# Nanobody designs against a bacterial acyl carrier protein

Target, a bacterial acyl carrier protein: MMSLEQVFANALGIELATVNDALAYNSIPQWDSVAHMGLIAQLEDAYGMLLDTDDIIDMSSVGKAREILAKYDVVL

Starting nanobody, numbered sequentially along the chain: QVQLQESGGGLVQAGGSLRLSCAASGNLFSFDVVGWYRQAPGKEREFVAGINRRRTVYADSVKGRFTISRDNAKNTVYLQMNSLKPEDTAVYYCAAFDFPPREYYWGQGTQVTVSS

Backbone model:
């Protein structure tokens, strides 16, 4: 199972070393609205689950993603 | 309040094409992104494609076969579906999202059936 940081790095096309819990939606040009939709799809595929719409729009940072995924019993 | 309505679904043979439309009662282009999702009977919803003012994104399963586009004058988003496969059979939903503030709308869906 890929680490959360690796999923973000792959989905956003950024270096793994730049991914941390403080990284936020729209804080870098690579994480815009269409990138977000692709990221959600890759997270769902990587961890075998579906995010509710509220969780999709609430996922404002890597740290928030970690909190949200815990609701779905994803062990990171 | 925005209402989304999909159209253009139907029955088509494998290898064929369909064009779906998503019309909106409100300003569709004020949202951060508009996208298409699909759900086959008894299966989970999956992402298909998304579009914002600058660019598009596609799920790997449809890349190269489907094209999302928009017509600002008609307040409409399209999904051109080519080289259709039986695996593309699903109800297709249009969705519009803002991230933040948190606002989203879903359409009612349009059935696409691809026969082998």

Every structure and effect described here comes from a computer model's assessment of the interface, not from measurement.

Design 1. The swaps F99Y and R102N both fell in the nanobody's CDR3. F99 had rested against target Y25, S33, H36 and I57, while R102 had lain along target I57 and formed a salt bridge with D58. Predicted affinity decreased sharply, and the starting sequence remained the working design. The variant could not be placed reliably on the target. Tyrosine adds a hydroxyl that may not fit among the ring's neighbours, and asparagine is too short and neutral to replace the salt bridge, so either swap could have been responsible.

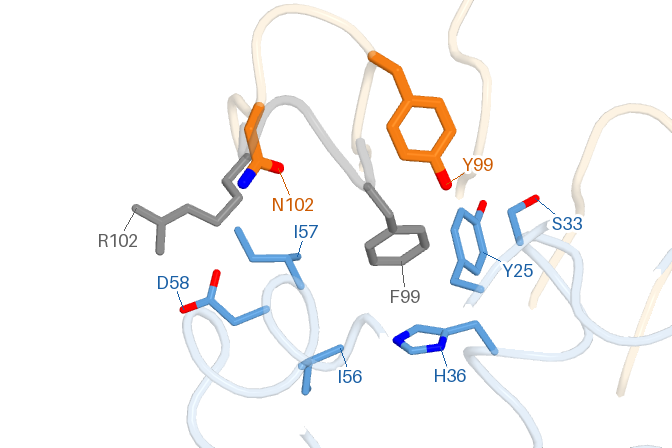
F99Y and R102N laid onto the earlier pose near target Y25, H36, I57 and D58, with old side chains in gray, new ones in orange and target residues in blue. Only one of the repeated predictions is pictured each time, with dashes for its possible hydrogen bonds; the description keeps to bonds found in a majority of the models.

Design 2. F97N was paired with R102Y. In CDR3, F97 had covered target M37 and T53, and R102 had supplied the positive charge opposite target D58. The modelled interface deteriorated severely, and neither swap was kept. No dependable binding geometry emerged. A small polar amide is probably a poor substitute for a phenyl ring beside methionine, and tyrosine cannot form a salt bridge, but the two effects were not separated.

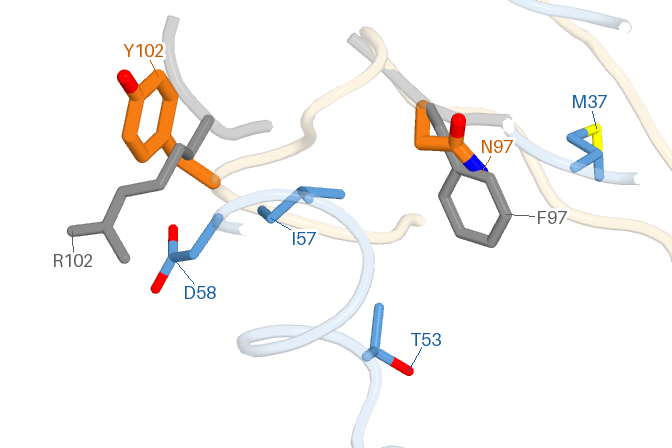
R102Y and F97N overlaid on the earlier pose, with target M37, T53, I57 and D58.

Design 3. R55P and R102S replaced two nanobody arginines. R55, in CDR2, had paired with the target's D32 and leaned on its V34, while R102 had paired with the target's D58. There was a large decrease in predicted affinity, and the working design stood. The model settled on no clear arrangement of the chains. Removing both salt bridges to this acidic protein is a plausible cause, although proline may also have distorted CDR2.

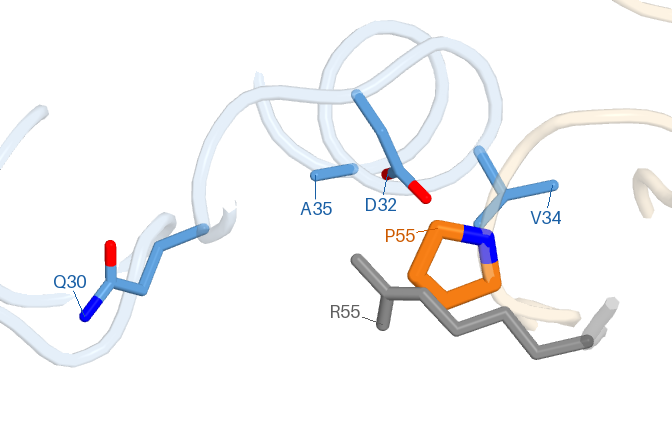
R55P superimposed on the earlier pose beside target Q30, D32, V34 and A35.

Design 4. I51W in CDR2 came with F99V in CDR3. I51 had only grazed target V34, whereas F99 had reached across target Y25, S33, H36 and I57. Predicted affinity decreased, so both swaps were dropped. The position of the nanobody became uncertain. Valine probably cannot span the surface that phenylalanine covered, and a bulky tryptophan may have disturbed the nanobody's own packing.

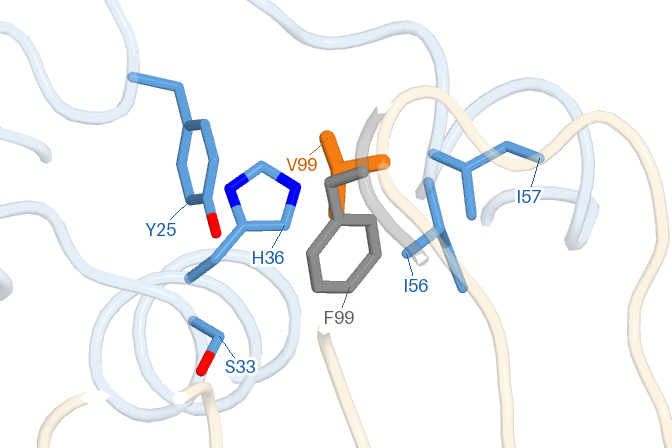
F99V set onto the earlier pose among target Y25, S33, H36, I56 and I57.

Design 5. R102K and Y104F were two conservative swaps in CDR3. R102 had contacted target I57 and D58, and Y104 had lain over target T53, D54 and I57, with a hydrogen bond to D54. The modelled interface deteriorated, leaving the working design as it was. There was no trustworthy complex from which to read new contacts. Lysine keeps the charge and phenylalanine keeps the ring, losing only the hydroxyl, so the cause was not evident from this pair.

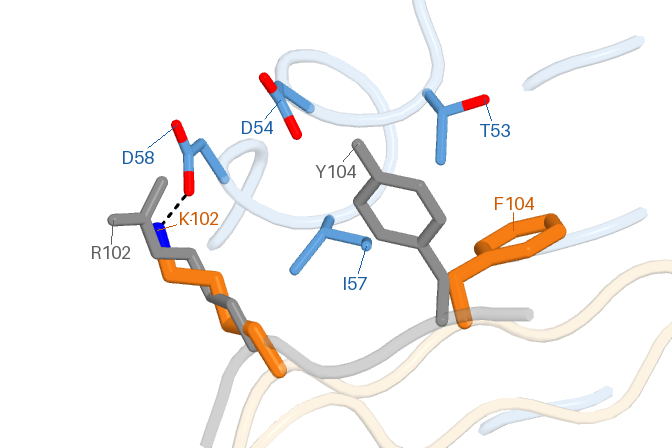
Y104F and R102K with target T53, D54, I57 and D58.

Design 6. V33M in CDR1 was combined with Y104T in CDR3. The nanobody's V33 had sat against target S33 and M37, and its Y104 against target T53, D54 and I57. A decrease in predicted affinity followed, and the pair was discarded. The docking was again unreliable. A long methionine may have crowded the target helix where a compact valine had fitted, though the threonine could also have contributed.

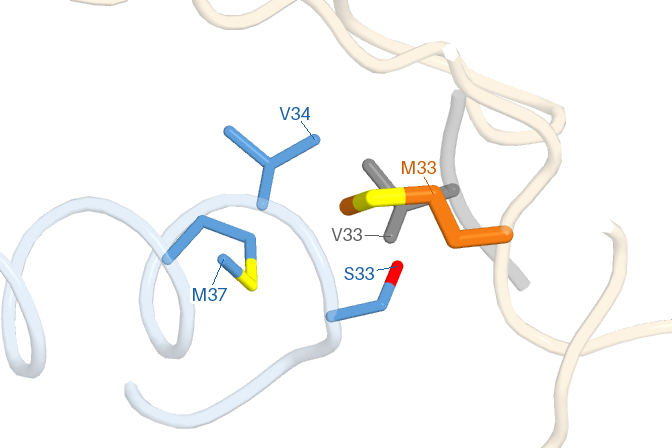
V33M next to target S33, V34 and M37.

Design 7. F99H was made alone, at the CDR3 ring that had contacted target Y25, S33, H36 and I57. Predicted affinity decreased steeply, and the phenylalanine stayed. The model found no convincing way to dock this variant. Histidine is flat and aromatic but smaller and much more polar, which suggests that this patch of the target needs a full-sized hydrophobic ring.

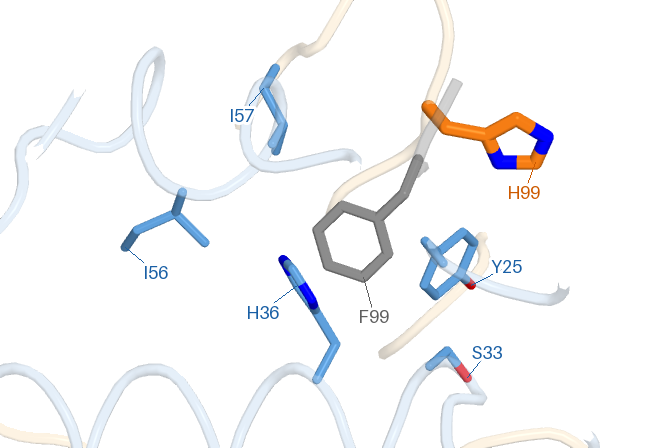
F99H laid onto the earlier pose, facing target Y25, S33, H36, I56 and I57.

Design 8. V57L in CDR2 was made together with P101E in CDR3. V57 had touched target V34, and P101 had made no persistent contact with the target. The modelled interface improved greatly, and this became the working design. L57 still met target V34, while E101 stayed clear of the target. In the framework, nanobody Y37 gained a hydrogen bond to the backbone of target M37 and a contact with A41, and nanobody F47 moved from target A41 to G38. Nanobody Y104 stopped resting against target D54. The longer leucine may have fitted the exposed valine better, or removing a proline may have let CDR3 settle differently; neither swap was tested alone.

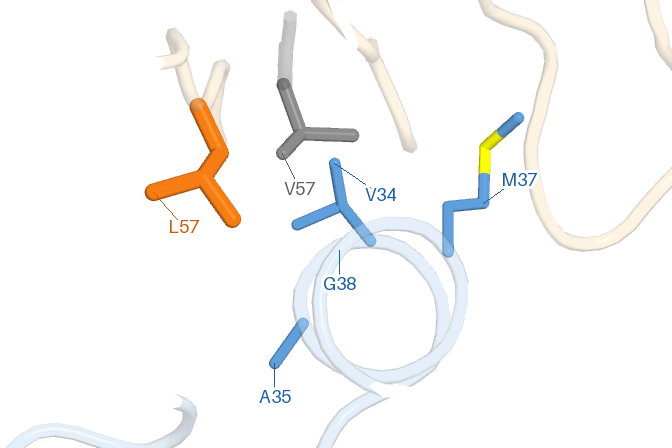
V57L beside target V34, A35, M37 and G38.

Design 9. P100S replaced the remaining CDR3 proline, which had had no lasting contact with the target. Predicted affinity increased, and the swap joined the working design. The serine did not engage the target either, but its neighbours did more: nanobody F97 reached target I57, and F99 reached M37. Framework E44 picked up a contact with target L50, while framework Y37 lost its hold on target M37 and A41. The benefit was probably indirect, with a less constrained loop allowing the two phenylalanines to sit better.

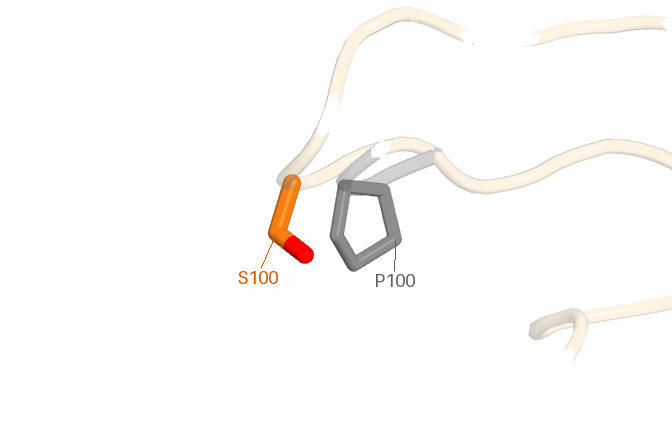
P100S, with no target residue close enough to be drawn.

Design 10. L57F and F99L exchanged aliphatic and aromatic side chains between CDR2 and CDR3. L57 had rested on target V34, and F99 on target Y25, S33, H36, M37 and I57. The modelled interface deteriorated badly, and both swaps were set aside. No well-defined complex was predicted. As in the other designs that changed F99, the phenyl ring was missing, hinting that hydrophobicity without its flat shape is not enough. Crowding by the new ring at nanobody position 57 could not be excluded.

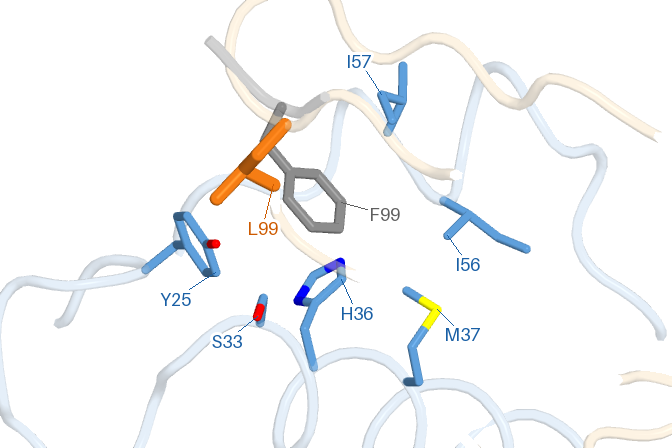
F99L overlaid on the earlier pose among target Y25, S33, H36, M37, I56 and I57.

Design 11. D32T changed the nanobody's own D32, in CDR1, which had made a hydrogen bond through its backbone to target S33. Predicted affinity decreased by a wide margin, so the aspartate was retained. T32 had no consistent contact with the target. Farther away, nanobody E44, R45 and F97 lost their contacts with target L50, the L51 backbone and T53, respectively, although nanobody Y37 regained target M37. Threonine has the same backbone groups, so the aspartate side chain may have been holding CDR1 in the shape needed for the bond.

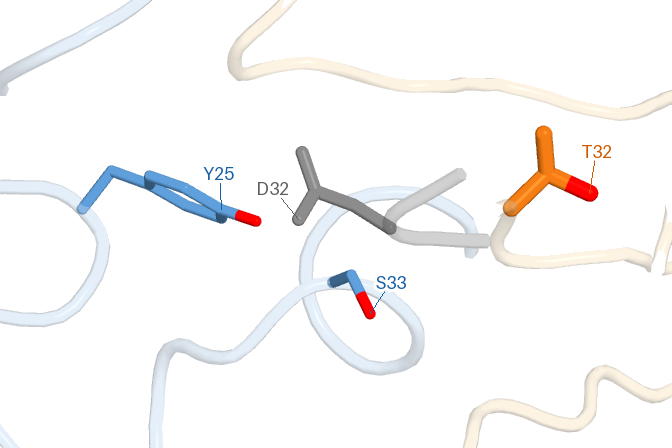
D32T in the nanobody, near target Y25 and S33.

Design 12. D32E kept the negative charge and lengthened the side chain by one carbon, at the same nanobody residue whose backbone had bonded to target S33. The result was a large deterioration of the modelled interface, and the working design was unaltered. The variant had no reliable placement on the target. Charge alone was apparently insufficient, and the short reach of aspartate may be what matters.

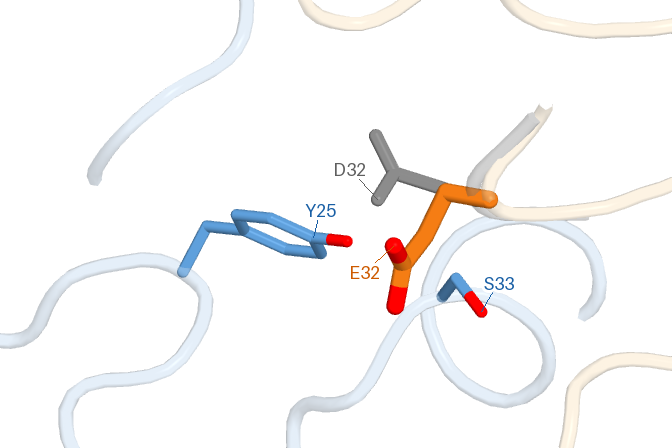
D32E superimposed on the earlier pose, with target Y25 and S33.

Design 13. D32Q put a neutral amide at that CDR1 position, the backbone partner of target S33. Predicted affinity again decreased heavily, and the swap was rejected. The model could not settle on a binding mode. With branched, longer acidic and longer neutral replacements all faring poorly, a specific structural role for aspartate was the simplest inference.

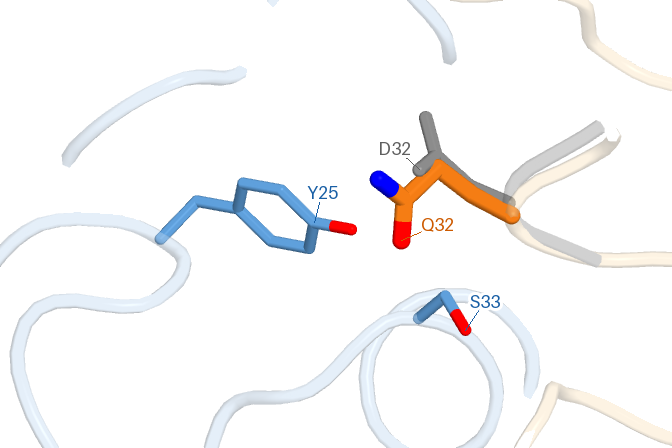
D32Q set onto the earlier pose, close to target Y25 and S33.

Design 14. Y104S shortened the CDR3 residue that, in the working design, had contacted target T53 and D54 and hydrogen-bonded to D54. The modelled interface deteriorated greatly, and the serine was not adopted. S104 only brushed target T53 and I57. Nanobody F97 came away from target M37 and T53, and R45 lost its bond to the target L51 backbone, while nanobody Y37 and R102 gained contacts with target M37 and I57, respectively. The damage may have come from this wider rearrangement rather than from the missing ring itself.

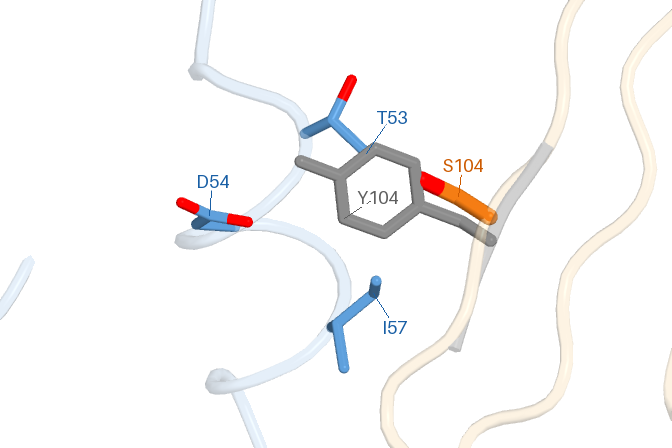
Y104S with target T53, D54 and I57.

Design 15. V33N placed a polar side chain where the CDR1 valine had nestled against target S33, V34 and M37. A large decrease in predicted affinity left the working design in place. N33 stayed against target S33 and M37 and added a hydrogen bond to the S33 backbone, but no longer touched V34. Nanobody F99 lost target M37 and R45 lost its bond to target L51, although Y37 and R102 gained the same contacts as in design 14. The new hydrogen bond probably did not repay the cost of burying an amide beside valine and methionine.

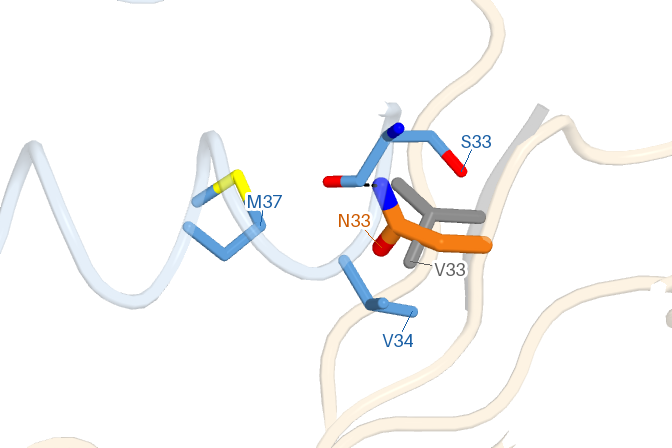
V33N against target S33, V34 and M37.

Design 16. Y104G removed the whole side chain that had lain against target T53 and D54 and bonded to D54. Predicted affinity increased, and the glycine was carried into the working design. G104 was only in glancing contact with target T53 and I57. Nanobody Y37 recovered its contact and backbone hydrogen bond with target M37, and F47 met target G38, while nanobody E44 left target L50 and F97 left T53 and I57. The tyrosine's contacts were therefore dispensable in the model. Local contacts did not explain why glycine and serine differed so much, but glycine may permit a backbone shape that seats the framework better.

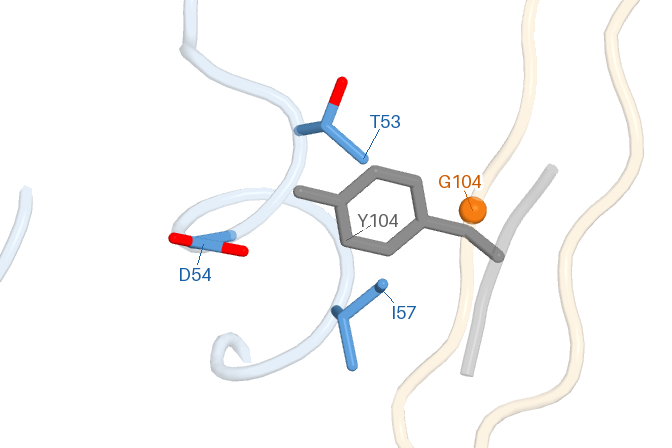
Y104G near target T53, D54 and I57.

Design 17. R53A in CDR2 accompanied R102K in CDR3. R53 had made no regular contact with the target, while R102 had touched target I57 and formed the salt bridge with D58. The modelled interface improved, and both swaps were kept. A53 remained out of contact, and K102 preserved both interactions of the arginine. With these contacts unchanged, the gain had no visible explanation and could not be assigned to either swap. Lysine was at least compatible with this site, which casts suspicion on Y104F in design 5, although the surrounding sequence had changed since then.

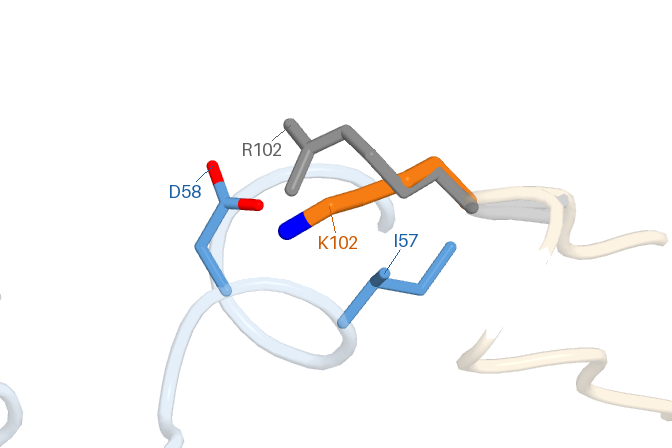
R102K beside target I57 and D58.

Design 17 was the best overall, carrying R53A, V57L, P100S, P101E, R102K and Y104G. Its interface was modelled with confidence, and its predicted affinity was far higher than that of the starting nanobody.

Final sequence: QVQLQESGGGLVQAGGSLRLSCAASGNLFSFDVVGWYRQAPGKEREFVAGINARRTLYADSVKGRFTISRDNAKNTVYLQMNSLKPEDTAVYYCAAFDFSEKEGYWGQGTQVTVSS

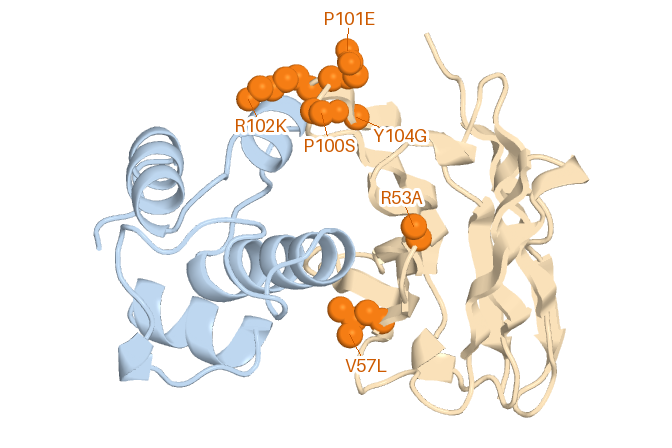
The whole final complex, with the target in pale blue, the nanobody in pale orange and side chains that differ from the start as orange spheres.

The predictions favored hydrophobic cover for the target helix bearing S33, V34, H36 and M37. Nanobody V33 and L57 met target V34, and nanobody V33, Y37, F47 and F97 surrounded target M37, with F97 also reaching I56. The clearest preferences were for phenylalanine at nanobody position 99, against target Y25, S33, H36 and I57, aspartate at nanobody position 32, whose backbone bonded to target S33, and a compact nonpolar side chain at nanobody position 33.

Around that centre, the favored design set positive side chains against the target's acids: R55 against D32, K102 against D58 and R45 against E44. Further hydrogen bonds ran from nanobody N52 to target D32 and S33, from Y37 and R45 to the backbones of target M37 and L51, and from W106 to target T53. In CDR3, the predictions preferred serine to proline at position 100 and glycine to tyrosine at 104, probably for reasons of loop shape. They argued against replacing nanobody F99 or D32, against asparagine at 33 and against serine at 104. Removing the positive charge at 102 also looked unfavorable, though it was only ever tried alongside another swap.